User: The active site of a thioredoxin offers a binder no deep pocket, only a shallow, largely hydrophobic patch with exposed backbone and a polar rim. How can a nanobody grip such a surface on this thioredoxin from Bacillota?

Target: MREITDKEFYELSKTDSVKLFDFWAPWCGPCKMLAPVLEEVSNELTNIEFYKLNVDENQEAASEYGVMSIPTLLIMKNGEVLAEKSGYLPKEALKEFLSKY

Starting nanobody: QVQLVESGGGSVQAGGSLRLSCAASGSISIFPYMGWYRQAPGKQRELVAAITSDGDTSYADFVKGRFTISRDNAKNTVYLQMNSLKPEDTAVYYCKATEARGGGSYRLIYYWGQGTQVTVSS

A model of the two together, with the target as the first chain:
């Protein structure tokens, strides 16, 4: 999964494809558990673009969109938030959550 | 209640050294992320250096090996050793810490110190 900055987040979030943004940090155990799950699902759901944002170094997007916990998945399209999910999810729960996009 | 107190600022000649300290009180846990930021008059606050509880460090490009961040987890204290100081390093230096609470996800709480002045004369 591609790691992005706040600037890239604002550019990517405005495009018309469905995007998942993973807000994470390297010291976050649940975030590290979620990373391989996201990688597997990203290979299976090719209609969704997957990105990750390190909140230690990129705080503007998290602040603007009210991301106060990690891991948090933010689903966006055309500058709009379609969904938000906090906490670890196993693979099947993540696929079900994303099935409506 | 968590408080961050910076110390070690002051005036120094160009080429000199200073060591900043930031002690955290009121927390029962080790902060996963601590760092130093600076703000010169009329400029935005910018990252100088950061260190995780695991010891991973990051530095702004302008540091160029002149500064070293370190921490003492037992004292909840972060340090910034600043060598080869330049007049353009003149700024207020702020300590930042991130607290994380929870189990299945972490709720993030940010703390800032009040700042310590560093002045580098040519």

Advisor: It has to cover nonpolar groups while finding partners for the polar ones it buries. All structures here, and all judgments that binding rises, falls or holds, are computed rather than measured. Numbering runs sequentially along each chain, without an antibody scheme. Each variant is made from the best design so far, the baseline, and compared with it.

User: Does the variant with binder replacements P32L, T98S and Y106E bind less or more avidly than the starting design?

Advisor: Less avidly, by prediction. In the baseline, P32 in CDR1 rests against target W27, which T98 in CDR3 only grazes. Y106, also in CDR3, covers target W27, C28 and P30 and shares a backbone hydrogen bond with I70. The variant has no reliable pose. A charge on that nonpolar patch could be costly, but the three effects cannot be separated.

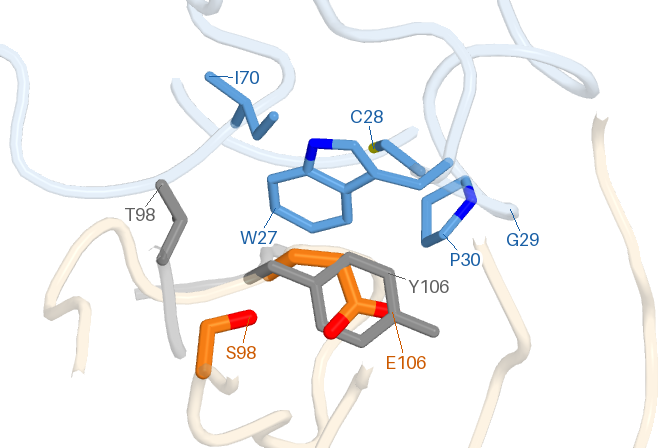
Y106E and T98S near target W27, P30 and I70, with old side chains gray, new ones orange and target residues blue. Dashes in these pictures mark polar contacts in a single prediction; the text goes by what most predictions agree on, which may be fewer bonds.

User: Does P32L alone damage binding?

Advisor: It does; predicted binding suffers. Proline lies against target W27, whereas the leucine variant cannot be placed with confidence. Proline's compact ring, or its restraint on the loop, may matter here.

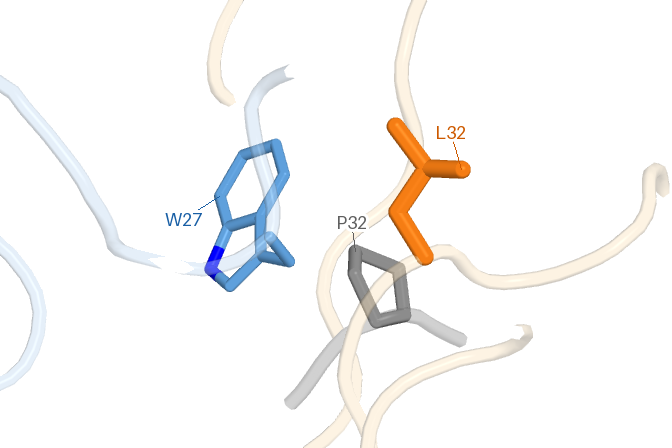
P32L beside target W27.

User: Tell me whether L108Y, in CDR3, affects binding.

Advisor: It seems to: modelled binding weakens. L108 nestles against target W27 and I70 and pairs its backbone with M68. Tyrosine yields no dependable pose, perhaps because its rigid, polar-tipped ring is too large for that space.

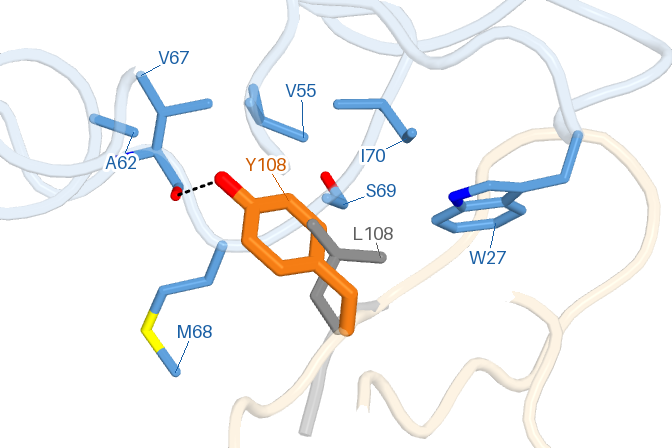
L108Y among target W27, V55, M68 and I70.

User: Has binding improved with T52S and D56S in the binder's CDR2?

Advisor: No, predicted binding is on a par. T52 skims target W27, and serine skims both W27 and target D56. Binder position 56 has no lasting contact either way. Hydrogen bonds appear from binder Y37 to target Q59 and binder S58 to target E57, without evident benefit, so the starting design remains the baseline.

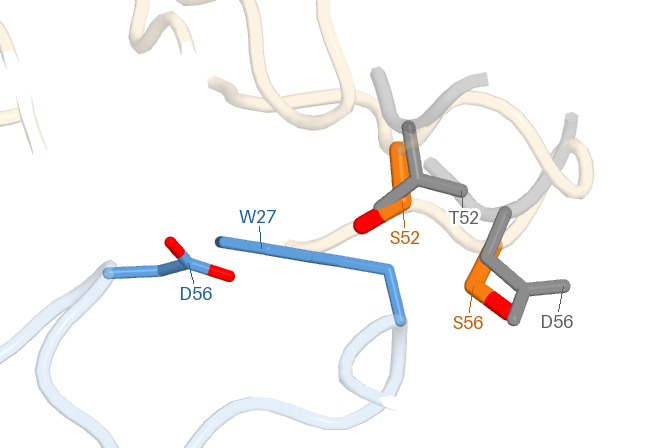
Binder replacements T52S and D56S with target W27 and D56.

User: With T98V and G104D in CDR3, does the nanobody bind less or more avidly?

Advisor: More avidly, the prediction says, and both replacements enter the baseline. Valine trades threonine's hydroxyl for a methyl and turns a glancing contact with target W27 into real packing, as suits an indole ring. G104 only brushes target P30, P71, G87 and Y88, while D104 forms a backbone hydrogen bond with Y88. Either change could account for the gain.

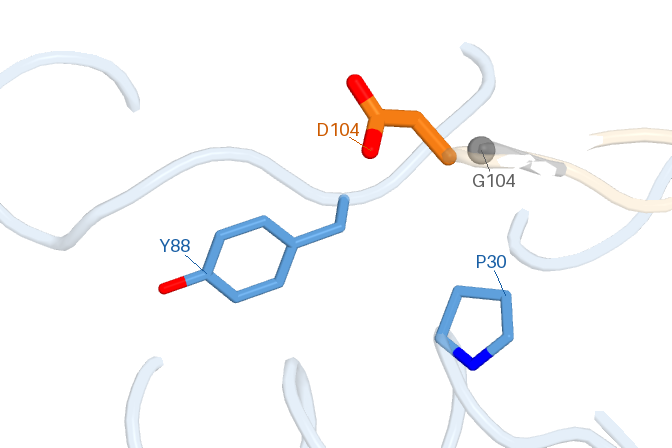
G104D near target P30 and Y88.

User: Assess whether Y106F, R107Y and L108W, all in CDR3, damage binding.

Advisor: They do; computed binding suffers greatly. Baseline Y106 and L108 both press on target W27 and pair with the target's backbone, while R107 lightly touches target M68 and S69. No credible pose emerges for the variant. Crowding by tryptophan would agree with L108Y, though any of the three could contribute.

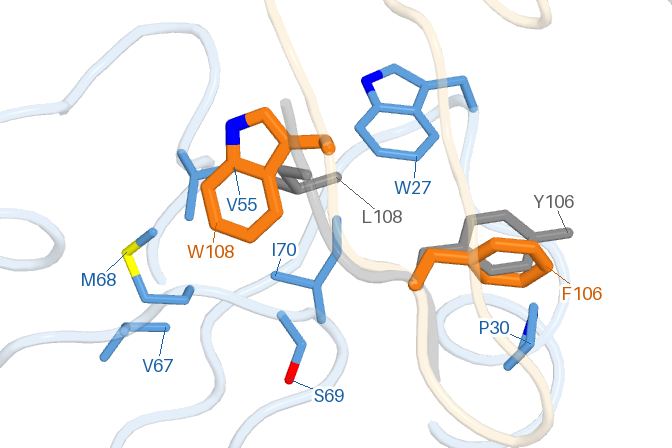
L108W and Y106F with target W27, P30, M68 and I70.

User: Do Y33L in CDR1, with D104G and R107K in CDR3, affect binding?

Advisor: They don't appear to in the prediction, so the baseline stands. L33 meets target W27 and D56 as tyrosine does, and K107 stays as peripheral as arginine. Binder Y37 gains a hydrogen bond to target D56's backbone, and binder L47 reaches target E57. G104 keeps the backbone bond with target Y88, so that bond does not require aspartate.

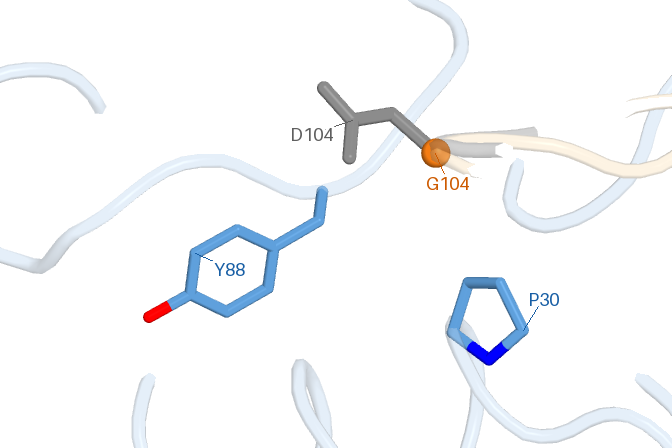
D104G near target P30 and Y88.

User: Compared with the baseline, does the Y106S and R107G variant bind better?

Advisor: No, predicted binding declines sharply, and the pose is unresolved. Serine lacks the ring that covers target W27, C28 and P30. Glycine removes a side chain that hardly engages target M68 and S69, but it may also loosen the loop between its backbone bonds.

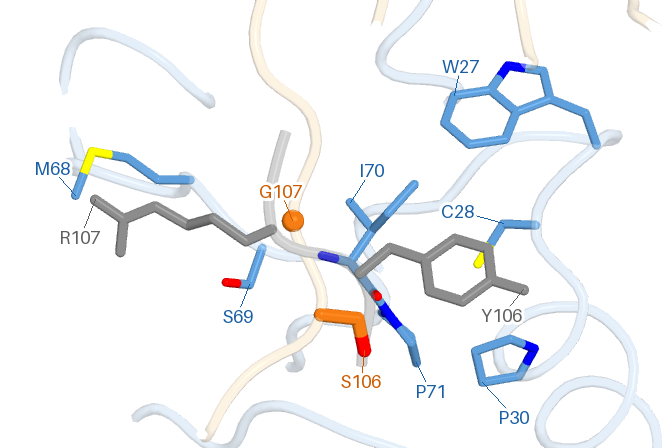
Y106S and R107G laid onto the earlier design's pose, near target W27, P30, M68 and S69.

User: Does the G103A variant, changed in CDR3, bind less or more avidly?

Advisor: More avidly, as modelled, and A103 joins V98 and D104 in the baseline. Glycine and alanine both merely graze target P30, so the contacts don't explain the gain. Alanine might restrict the loop helpfully in this setting.

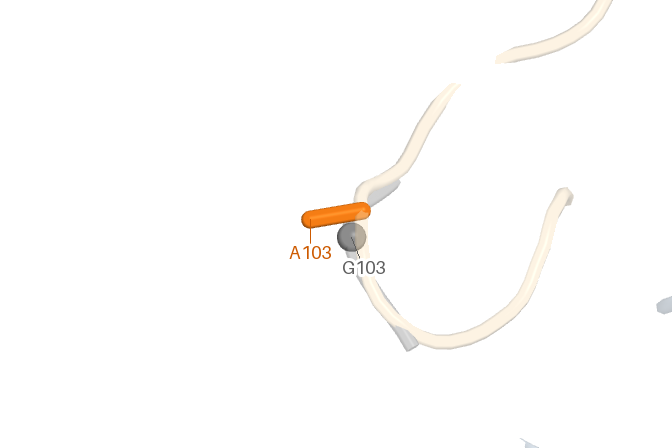
G103A, with no target residue close enough to draw.

User: Assess whether Y110F, in CDR3, damages binding.

Advisor: It does; predicted binding suffers badly. Either ring makes only faint contact with target V55, and binder Y37 even gains a hydrogen bond to target D56's backbone. The tyrosine hydroxyl seems to matter for a reason these contacts don't reveal.

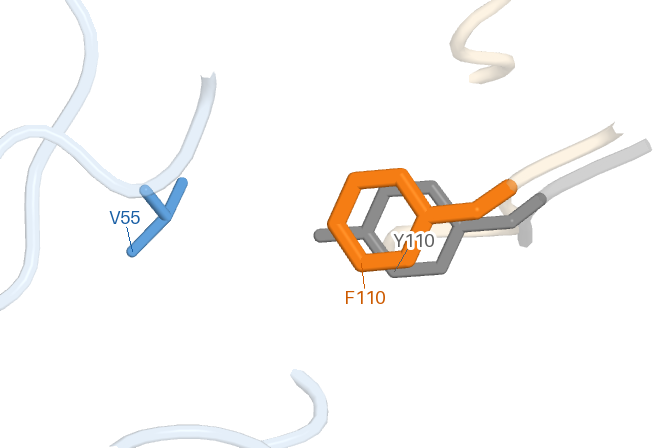
Y110F beside target V55.

User: Tell me whether D104E with Y110I affects binding.

Advisor: It seems to: computed binding weakens. E104 preserves the backbone bond with target Y88, while I110 loses tyrosine's light touch on target V55. Given Y110F, position 110 is the likelier cause, although this pair does not isolate it.

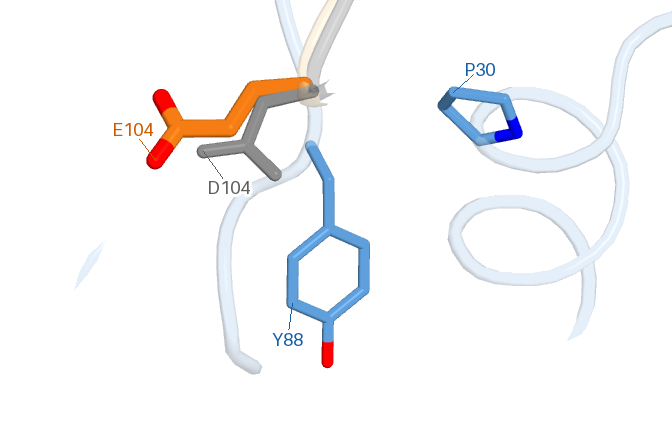
D104E near target P30 and Y88.

User: Has Y33P improved binding over the baseline?

Advisor: No, predicted binding has declined steeply. Y33 lies against target W27 and D56, and proline keeps only W27. The interface also shifts: binder P32 and A100 leave W27, and binder K96 loses its hydrogen bond to target Q59. In the binder's framework, Y37 now packs and hydrogen-bonds with target D56 and L47 meets target P26, apparently too little compensation here.

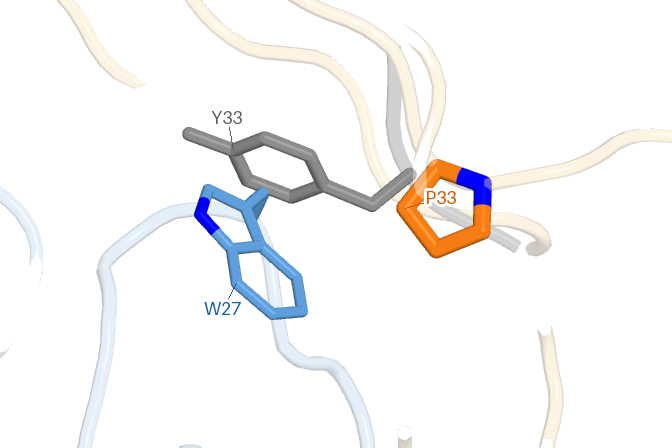
Y33P beside target W27, with the old binder laid onto the new pose.

User: Does K96R, at the base of CDR3, make binding less or more avid?

Advisor: About equally avid, by prediction, so lysine stays. Its hydrogen bond to target Q59 gives way to arginine packing against the same residue. This polar rim seems to accept either long, positive side chain.

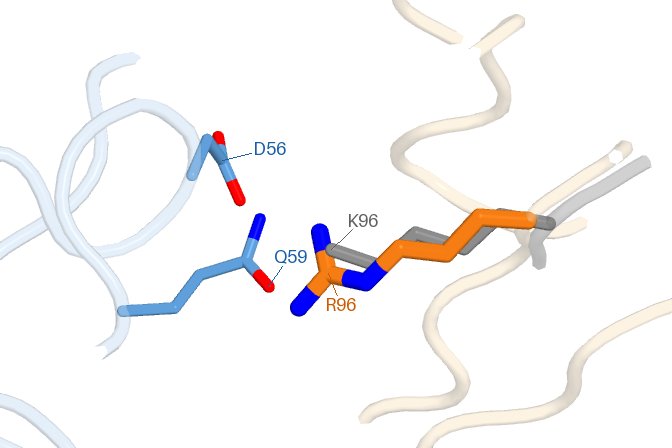
K96R near target D56 and Q59.

User: Do Y33P, S58D in CDR2 and S105M in CDR3 together damage binding?

Advisor: They do; modelled binding suffers. P33 again keeps only target W27, with the same losses at binder P32, A100 and K96. D58 reaches target P26, where serine has no steady partner. S105 skims target P30, S69, I70, P71 and G87, whereas methionine settles against S69, S86 and G87. Target D56 gains a hydrogen bond from binder Y37 and a salt bridge from K96, and binder L108 meets target V67. Added contacts evidently need not mean a better design.

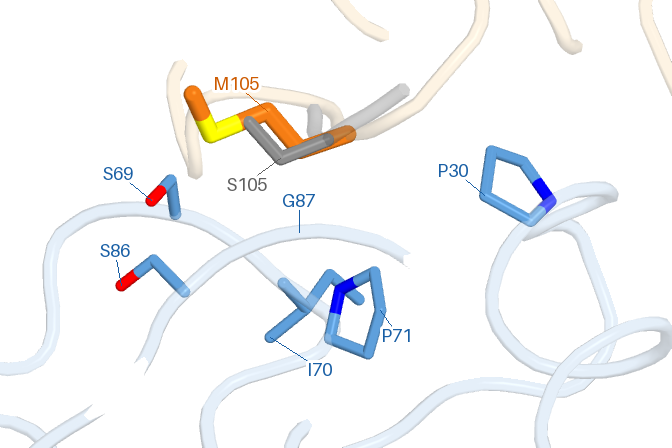
S105M among target S69, S86 and G87.

User: Tell me whether P32I with R107G affects binding.

Advisor: It seems to: predicted binding weakens greatly. Baseline P32 sits against target W27 and R107 brushes target M68 and S69, but the variant has no trustworthy pose. Losing the proline would agree with P32L, and glycine may slacken CDR3, though neither effect is isolated here.

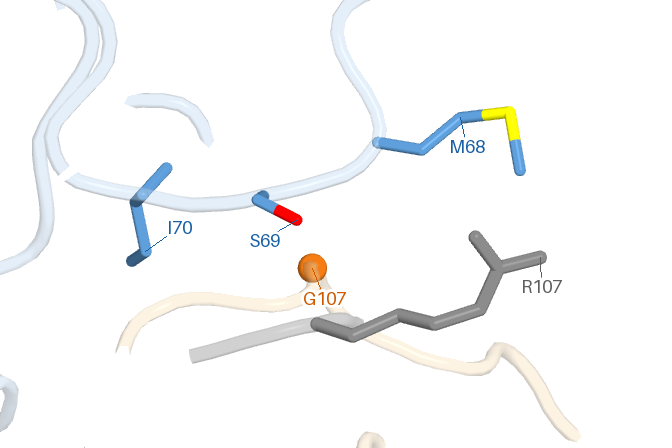
R107G laid onto the earlier design's pose, near target M68, S69 and I70.

User: Has Y106S on its own improved binding over the baseline?

Advisor: No, computed binding has fallen a long way. Tyrosine covers target W27, C28 and P30 and pairs its backbone with I70, while the serine variant cannot be reliably placed. Serine has the same backbone, so the missing ring is the likely cause. This replacement could by itself explain the loss seen with Y106S and R107G together.

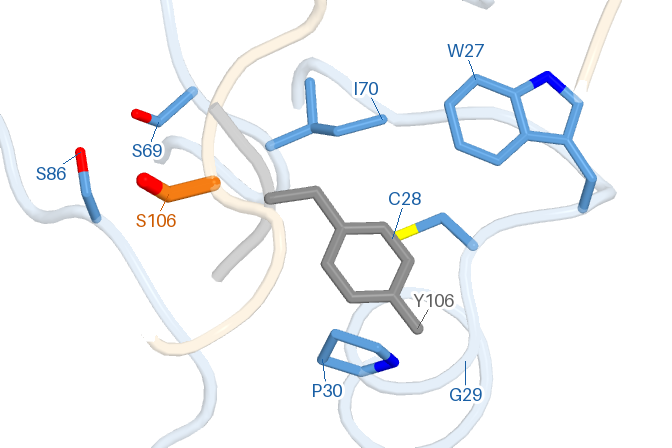
Y106S laid onto the earlier design's pose, near target W27, C28, P30 and I70.

User: Does the S105H variant bind less or more avidly?

Advisor: Less avidly, by prediction. Histidine exchanges serine's light contacts for packing against target G87, and binder K96 loses its hydrogen bond to target Q59. A stiff ring may fit poorly here and nudge the binder aside.

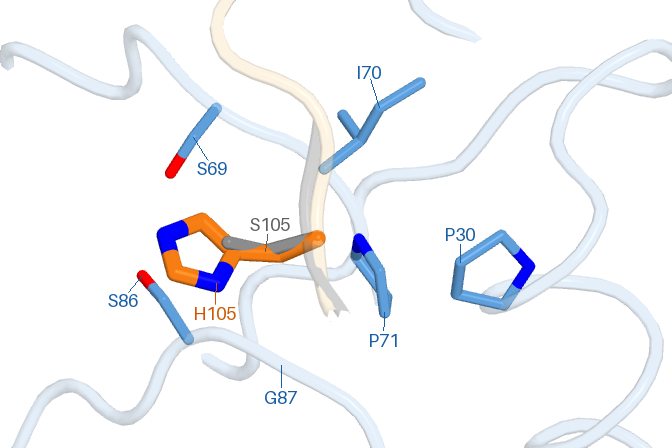
S105H near target S69, P71 and G87.

User: Assess whether Y33P, A103G and S105M together damage binding.

Advisor: They don't; predicted binding improves, and this becomes the baseline. M105 rests on target S86 in place of serine's glancing contacts, and position 103, glycine again, still grazes target P30. P33 keeps target W27 but gives up target D56. As with Y33P alone, binder Y37 engages target D56 and binder L47 meets target P26, while binder P32 and A100 leave W27 and K96 loses target Q59.

Y33P is harmful alone, and A103G undoes an earlier gain, so the replacements appear to depend on one another. The earlier variant with P33 and M105 differs only in having D58 and A103. Flexibility at 103, or the absence of a charge at 58, may let the shifted interface settle.

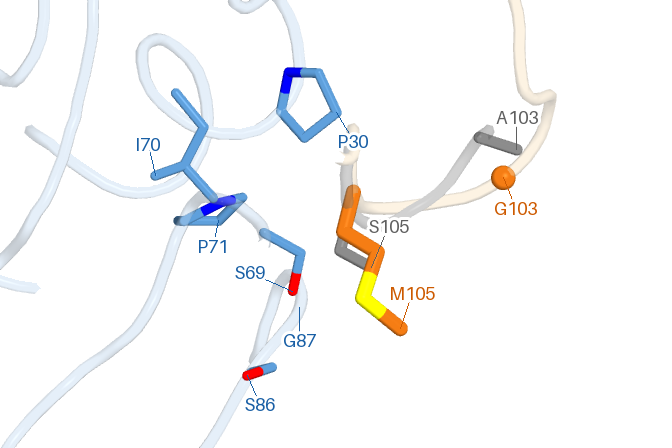
S105M and A103G near target P30, S69, S86 and G87.

User: Which design is best overall?

Advisor: That last variant, which differs from the start by Y33P, T98V, G104D and S105M. It is predicted to bind far better than the starting design, although its modelled interface is only moderately certain.

Final nanobody: QVQLVESGGGSVQAGGSLRLSCAASGSISIFPPMGWYRQAPGKQRELVAAITSDGDTSYADFVKGRFTISRDNAKNTVYLQMNSLKPEDTAVYYCKAVEARGGDMYRLIYYWGQGTQVTVSS

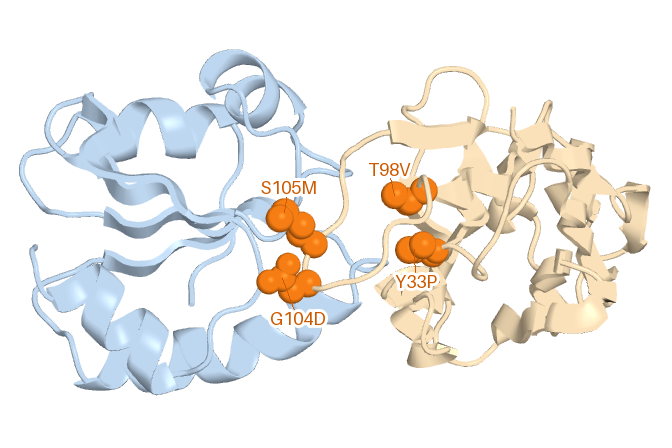
The final complex, with the target pale blue, the binder pale orange and the side chains that differ from the start as orange spheres.

User: What does this target want from a binder?

Advisor: The predictions favor nonpolar cover around target W27, supplied in the final design by binder P33, A50, T52, V98, Y106, L108 and Y110. They favor an aromatic ring at 106, leucine over a larger ring at 108, and tyrosine with its hydroxyl at 110. CDR3 also satisfies the exposed backbone, pairing binder positions 104, 106 and 108 with target Y88, I70 and M68. At the rim, polar side chains find partners: binder Y37 and K96 engage target D56, and binder D56, T57 and S58 engage target K32.

The predictions argue against a small or charged residue at 106 and against leucine or isoleucine at 32 or histidine at 105. Glycine at 107 is suspect, though never tested alone. They favor proline at 33 and methionine at 105 only together with G103 and S58, so those positions are best judged as a set.